Editing an antibody Fv against a bacterial AraC/XylS-type protein

The target is a bacterial HTH araC/xylS-type domain-containing protein.

Target sequence: MNISMTHLDLLENKQDIPILALGIQKEILYRILMGEQGHRLRHIVSIGSTSYRISQSIEWLKKNFNHSFSIHALAEQVNMSASSFHQHFKTMTSTTPLQFQKQLRLQEARRLMFEERLDAATASFQVGYESPSQFNREYARLFGLPPLQDISKLHDLSNI

Starting Fv, with the heavy chain (HC) and light chain (LC) each numbered sequentially: VH: EVQLLESGGGLVQPGGSLRLSCAVSGITISNENMNWVRQAPGKGLEWIGIIYYTGYAYYATWAKGRFTISRDNSKNTVYLQMNSLRAEDTAVYYCARDGVGYNGPDVIDLWGQGTLVTVSS VL: DIQMTQSPSSVSASVGDRVTITCQSSPSVSDGDISWYQQKPGKAPKLLIYENSNLESGVPSRFSGSGSGTDFTLTISSLQPEDFATYYCGGYSSYGIDMTFGGGTKVEIK

Folding the sequences together gives this model.
């Protein structure tokens, strides 16, 4: 949470800080969906509603992101057709279940590398990647830098 | 409406250099990852590389060393610098937006009109 | 290093025909990363399908995508005059770091 709190402080004081702004926005959305506030948002909706069913699938993904999944199986688990599930998941989260899983994996890999000092290959494997090249590509797409450069930059920011 | 407009194409001699521009309107590129893709006349699509919102660029193996992608967020523009051009570099060059960050699919979702580069004596 | 093999390379068809285009990857594609693009002569490609089977906004429902692993299919259920174009699959393999396109399939009027 230390890096996330630092990023949040910067956002609150300096809306749209250029180099870190997009990375901070992605971190904030991830933390909202994963954290206590995401839990509170899920409790606001009526039990049995479509929004409640999507929030159940989000909770499942948070616990199982390091395994592959079937859209049909996940939709069935929350009593929805695959098409309805995909549509409402996208409406509620602004992304697809697959892309949401990728973000969960990549954020956890980032945490493992930064906080627990795992190397990129080990972190990528632990979060469910089979290929270090795929991990590096998808990591850079999300965070804008390859894993080692991103972790080095995060260490530099924490020394300020 | 988001638009991507490539420019800077034309006729160039072998061994020459050319810089292509991709002017973006309708969005700011400071949050966007942007691709370059080329298509030789009558041929298929060939990915050149991507520049991420941070300015970090990654290239196809064949493009490394000769092609450089850069961005200028103040001009809302992405560039492709091509050096040591050869006849086989003759193609239409497209800039294209990567899908919306972690919220969008990992695809190329918006393409420019393309600009033709002809490498010939 | 991924190879995307599209077949057929061309097909002649009439309006109303069902057209099927296949794309085979070597090695396999994980994570549902196959996309399909349509390109008309003199125009830029247009995204049709992402994540193997999801229609991009504004794409007619006669287009559908299916497949997983190594084998993927684009189907046009009832060909329309505006569908005569070249179609490309694109994606990343589990082992590839580059975006790779298939060789294309030209759909021509019979």
């Amino acid at each position: 949470m230390n890096i996330s709190m630092t990023h949040l402080d910067l956002l609150e004081n300096k809306q749209d800080i250029p180099i870190l702004a997009l990375g901070i926005q992605k971190e904030i959305l991830y933390r909202i969906l994963m954290g206590e506030q995401g839990h509170r948002l899920r409790h606001i909706v009526s039990i049995g509603s479509t929004s409640y069913r999507i929030s159940q699938s989000i909770e499942w993904l948070k616990k199982n992101f390091n395994h592959s999944f079937s859209i049909h199986a996940l939709a069935e688990q929350v009593n929805m057709s695959a098409s309805s599930f995909h549509q409402h998941f996208k409406t509620m989260t602004s992304t697809t279940p697959l892309q949401f899983q990728k973000q969960l994996r990549l954020q956890e890999a980032r945490r493992l590398m930064f906080e627990e000092r795992l190397d990129a290959a080990t972190a990528s494997f632990q979060v469910g990647y089979e290929s270090p090249s795929q991990f590096n590509r998808e990591y850079a797409r999300l965070f804008g830098l390859p894993p080692l450069q991103d972790i080095s930059k995060l260490h530099d920011l924490s020394n300020i | 409406e988001v638009q991507l407009l490539e420019s800077g194409g034309g006729l160039v001699q072998p061994g020459g250099s050319l810089r292509l521009s991709c002017a973006v309107s309708g969005i700011t590129i400071s949050n966007e990852n942007m691709n370059w893709v080329r298509q030789a006349p009558g041929k298929g699509l060939e990915w050149i590389g991507i520049i991420y919102y941070t300015g970090y660029a990654y290239y196809a193996t064949w493009a490394k060393g000769r092609f450089t992608i850069s961005r200028d967020n103040s001009k809302n523009t992405v560039y492709l610098q091509m050096n040591s051009l050869r006849a086989e570099d003759t193609a239409v060059y497209y800039c294209a937006r990567d899908g919306v960050g972690y919220n969008g699919p990992d695809v190329i979702d918006l393409w420019g009109q393309g600009t033709l580069v002809t490498v010939s004596s | 290093d991924i190879q995307m093999t599209q077949s057929p390379s061309s097909v002649s068809a009439s309006v109303g025909d069902r057209v099927t285009i296949t794309c085979q990857s070597s090695p396999s594609v994980s994570d549902g990363d196959i996309s399909w693009y349509q390109q008309k002569p003199g125009k830029a490609p247009k995204l049709l399908i992402y994540e193997n089977s999801n229609l991009e906004s504004g794409v007619p429902s006669r287009f559908s995508g299916s497949g997983s692993g190594t084998d993927f299919t684009l189907t046009i259920s009832s060909l329309q005059p505006e569908d005569f174009a070249t179609y490309y699959c694109g994606g990343y393999s589990s082992y590839g770091i580059d975006m790779t396109f298939g060789g294309g399939t030209k759909v021509e009027i019979k």

All structures and binding effects here are computed rather than measured, and may be mistaken.

1. HC Y52R+D106S is predicted to weaken binding greatly relative to the starting Fv, which remains the template. In CDR-H2, Tyr52 lies against target Ala140, Arg141 and Gly144, while Asp106 in CDR-H3 forms salt bridges with target Arg137 and Arg141. The mutant cannot be placed reliably, so its contacts are unknown. Adding a positive charge and removing a negative one beside these arginines is probably unfavorable, though the two effects cannot be separated.

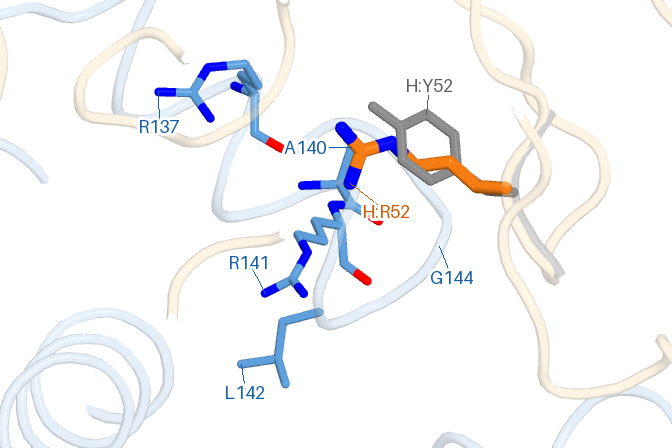
HC Y52R overlaid on the template's pose near target Ala140, Arg141 and Gly144, with the old side chain gray, the new one orange and target residues blue. These views use one predicted model apiece and draw its polar contacts as dashes; some don't hold up in repeat predictions, and the text doesn't count them.

2. With HC Y52L+Y56R, the modelled interaction gets much weaker. Both CDR-H2 rings are gone, including Tyr56, which rests on target Leu145, Pro146 and Gln149, and no dependable binding mode emerges. Leucine keeps hydrophobic character and arginine offers length, but perhaps neither replaces a broad aromatic face against this stretch of the target.

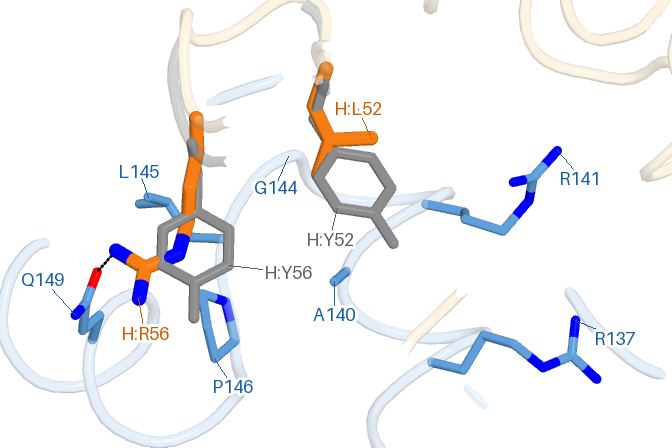
HC Y52L+Y56R beside target Ala140, Arg141, Gly144, Leu145, Pro146 and Gln149.

3. HC N33T is predicted to be very harmful. Asn33 in CDR-H1 hydrogen-bonds to the backbone of target Arg141, whereas threonine makes no lasting contact, plausibly because its shorter, branched side chain cannot reach. The effect spreads: HC Thr54 loses its contact with target Leu145, and LC Asp33 loses its salt bridge to target Arg137.

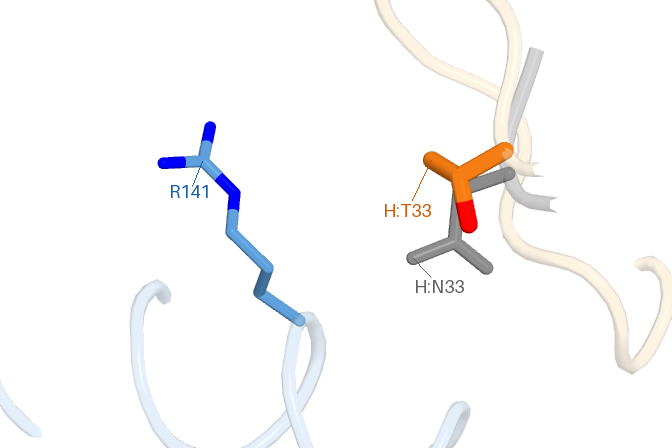
HC N33T next to target Arg141.

4. Combining HC Y56E + LC Y92P is predicted to weaken binding severely. The template has HC Tyr56 against the target loop around Pro146 and LC Tyr92, in CDR-L3, against target Arg137. The mutant has no well-defined position on the target. Glutamate may suit that largely nonpolar loop poorly, and proline may distort CDR-L3 as well as removing a ring; either could be responsible.

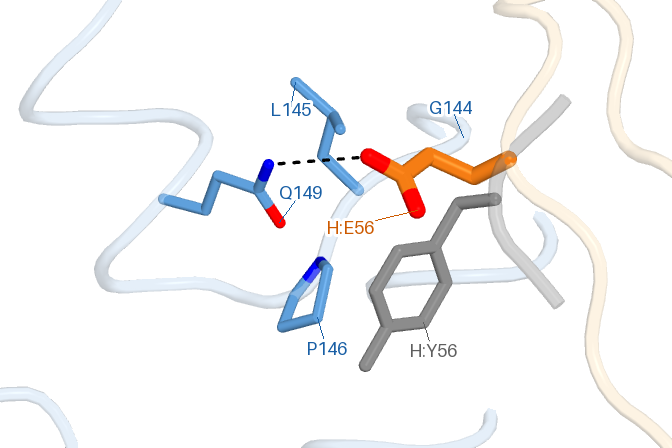
HC Y56E with target Gly144, Leu145, Pro146 and Gln149.

5. HC Y56S alone makes the modelled interaction much weaker. Serine retains a hydroxyl but lacks the ring that covers target Leu145, Pro146 and Gln149, and the docking becomes uncertain. This mutant isolates the position and suggests that the ring's surface is what matters, consistent with the general tendency of aromatic rings to pair with proline.

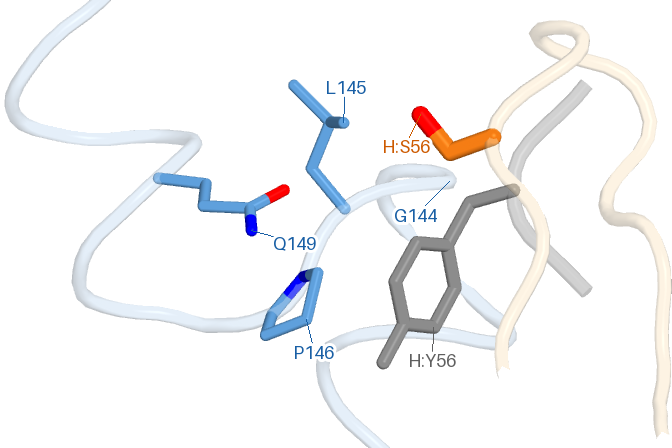
HC Y56S facing target Leu145, Pro146 and Gln149.

6. For HC Y52N, the prediction is a large loss of binding strength. Tyrosine spans target Ala140, Arg141 and Gly144; with asparagine, there is no trustworthy arrangement to inspect. Alanine and glycine leave the target backbone accessible to a flat ring, which a small polar amide probably cannot imitate. A need for that ring would also fit the arginine and leucine mutants.

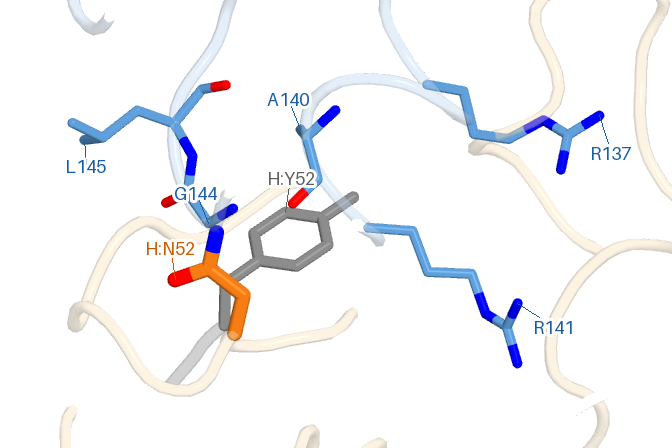
HC Y52N superimposed on the template's pose, near target Ala140, Arg141 and Gly144.

7. HC T54F is predicted to be strongly harmful. Thr54 in CDR-H2 hydrogen-bonds to the backbone of target Gly144 and sits against target Gly144 and Leu145. Phenylalanine has no hydroxyl for that bond and may be too bulky for so close an approach, although the mutant's placement is too uncertain to confirm a clash.

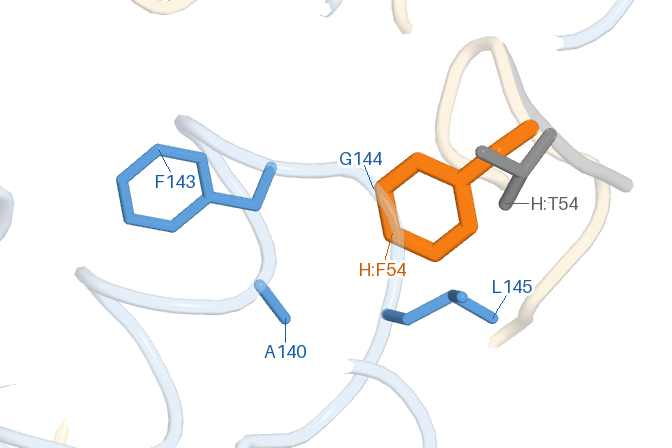
HC T54F laid onto the template's pose beside target Phe143, Gly144 and Leu145.

8. With HC N33T+Y102F, the modelled interaction gets weaker. HC Thr33 again lacks the bond to the target Arg141 backbone, and the salt bridge between LC Asp33 and target Arg137 again disappears. Position 102 in CDR-H3 only grazes target Leu142 with either ring. The penalty is smaller than for HC N33T alone, a difference these contacts do not explain.

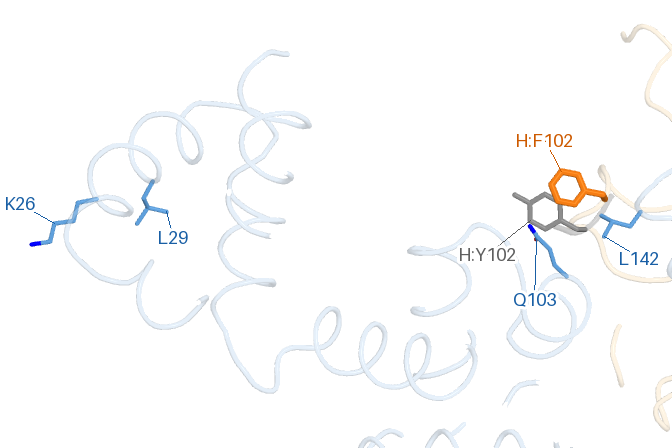
HC Y102F among target Lys26, Leu29, Gln103 and Leu142.

9. LC D31Q+G96S is predicted to strengthen binding, and this mutant becomes the template. In CDR-L1, Asp31 hardly reaches target Leu98, whereas Gln31 settles against it. In CDR-L3, Ser96 keeps glycine's faint contact with target Arg137 and also brushes target Ser133. A longer, neutral side chain is plausibly a better neighbor for leucine, and serine may steady its loop, but neither edit is tested alone.

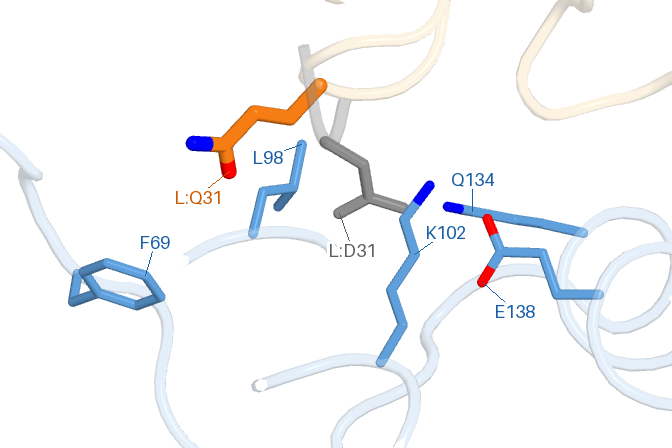
LC D31Q with target Leu98, Lys102, Gln134 and Glu138.

10. LC I97M is predicted to be helpful and is carried forward. In the template, Ile97 of CDR-L3 only skims target Ser133 and Arg137. Methionine fits closely against both and against target Asn136, probably because its longer, unbranched chain can follow the helix surface. The predicted gain comes despite HC Tyr53 losing its contact with target Leu22.

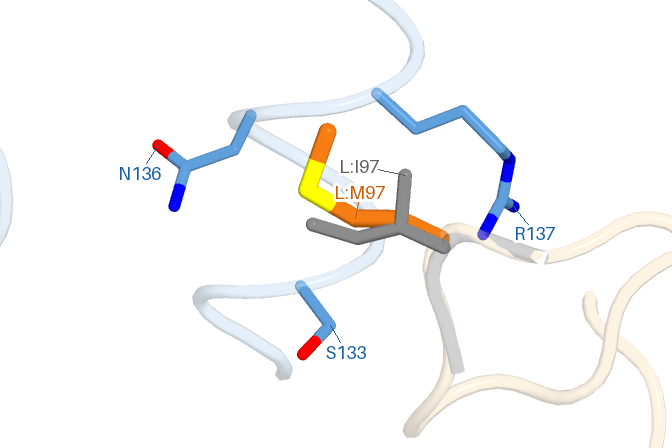
LC I97M alongside target Ser133, Asn136 and Arg137.

11. HC V107I + LC Y95D leaves the modelled interaction about as strong as before, and the template is unchanged. Valine and isoleucine at HC 107 both make only marginal contact with target Arg141. The backbone hydrogen bond from LC Tyr95 to target Ser133 fades to a light touch with aspartate, and the LC Ser96 backbone loses a bond to target Arg137. Why these losses cost so little is unclear.

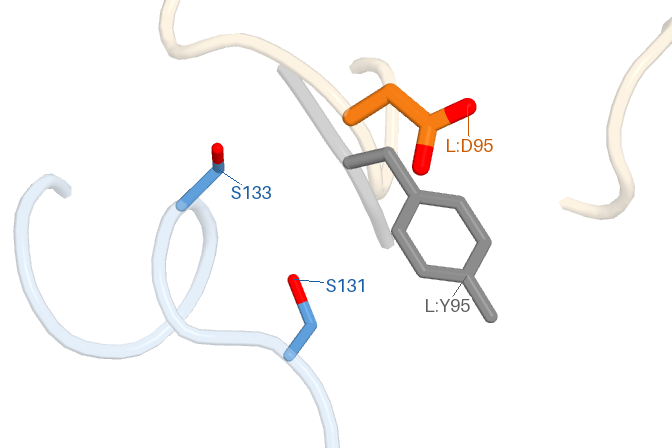
LC Y95D near target Ser131 and Ser133.

12. On its own, HC Y102F is predicted to be harmless but no real help, so it is not kept. In the current template, HC Tyr102 leans on target Gln103 and Leu142, and its backbone hydrogen-bonds to target Thr95. Phenylalanine preserves the packing without that bond, suggesting that neither the bond nor the tyrosine hydroxyl contributes much.

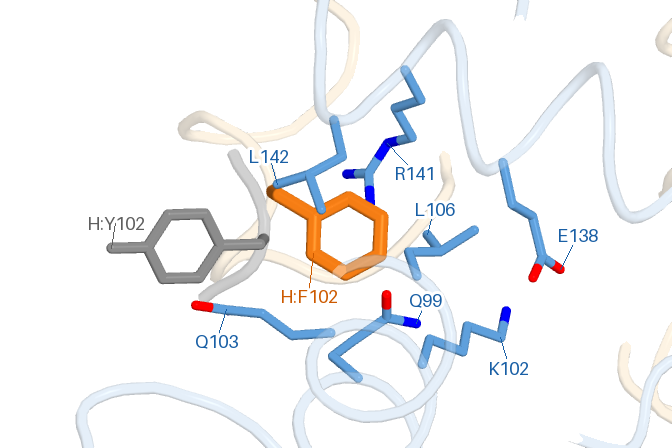
HC Y102F surrounded by target Gln99, Lys102, Gln103, Arg141 and Leu142.

13. With HC Y102D+P105F, the modelled interaction gets stronger, and both edits join the template. The Fv shifts on the target. HC Asp102 gives up tyrosine's contacts to lie against target Thr96, bonding to it through its own backbone. HC Phe105 rests on target Gln134, whereas proline only grazed target Gln99 and Arg141. HC Val100 now engages those two residues, and the HC Gly101 backbone bonds to target Gln99. In exchange, target Arg141 loses its hydrogen bond with HC Asn33 and its salt bridge with HC Asp98, and target Gln134 loses its bond with LC Ser30. Removing proline may let CDR-H3 reseat, but the predicted gain can only be assigned to the pair.

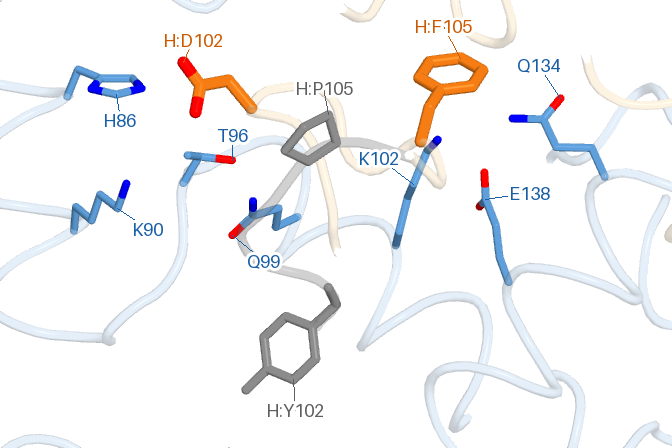
HC Y102D+P105F, with the previous binder laid onto the new pose, near target Thr96, Gln99, Lys102 and Gln134.

14. HC Y53D + LC Y92Q is predicted to weaken binding sharply, so the template stands. HC Tyr53 covers target Leu142, Phe143 and Gly144 and hydrogen-bonds to the backbone of the first two, while LC Tyr92 flanks target Arg137. No reliable complex emerges without them. Lost aromatic surface is a likely cause, though each edit's share is unknown.

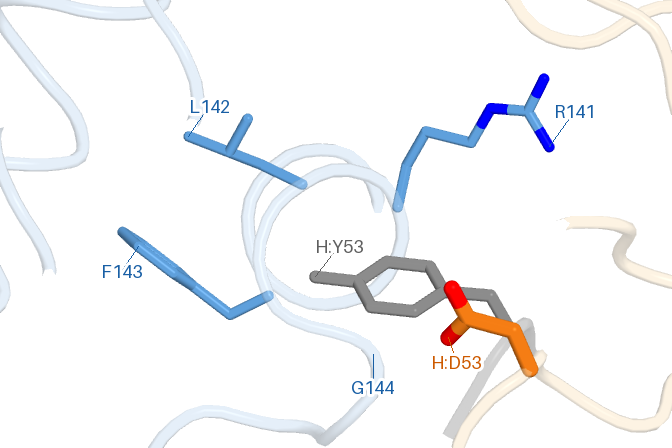
HC Y53D beside target Arg141, Leu142, Phe143 and Gly144.

The best design is mutant 13, carrying HC Y102D+P105F and LC D31Q+G96S+I97M. Its interface is modelled with confidence, and its predicted binding is far stronger than that of the starting Fv.

Final sequence: VH: EVQLLESGGGLVQPGGSLRLSCAVSGITISNENMNWVRQAPGKGLEWIGIIYYTGYAYYATWAKGRFTISRDNSKNTVYLQMNSLRAEDTAVYYCARDGVGDNGFDVIDLWGQGTLVTVSS VL: DIQMTQSPSSVSASVGDRVTITCQSSPSVSQGDISWYQQKPGKAPKLLIYENSNLESGVPSRFSGSGSGTDFTLTISSLQPEDFATYYCGGYSSYSMDMTFGGGTKVEIK

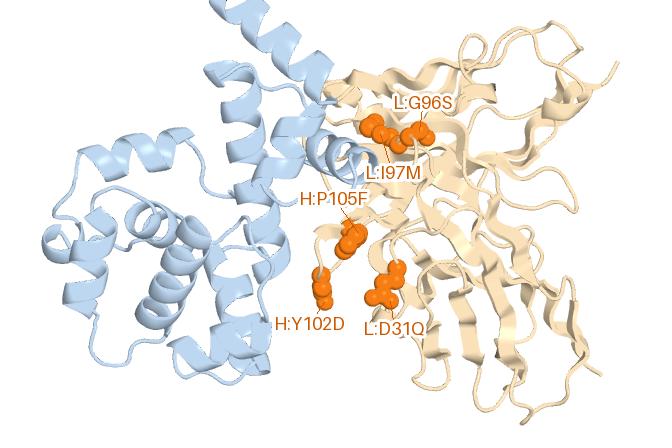
The whole final complex, with the target pale blue, the binder pale orange and side chains that differ from the start as orange spheres.

Against this target, the predictions favor an aromatic CDR-H2 over the stretch from target Ala140 to Gln149: tyrosines at HC 52, 53 and 56, with a small hydrogen-bonding threonine at HC 54. Single edits support this at HC 52, 54 and 56, while the case for HC 53 rests on its contacts and a double mutant. Target Arg137 and Arg141 form a second anchor. HC Asp106 pairs with both, and LC Asp33 and Tyr92 also meet Arg137, though none of these binder residues is tested alone.

The predicted gains lie around that core. They favor a long, flexible hydrophobic side chain at LC 97, glutamine at LC 31 together with serine at LC 96, and aspartate at HC 102 together with phenylalanine at HC 105. They argue against trading the CDR-H2 rings for small or charged side chains, putting a bulky ring at HC 54, and probably making the surface opposite the target arginines more positive. Threonine at HC 33 is also disfavored in the starting pose, although the final pose no longer uses the asparagine's hydrogen bond.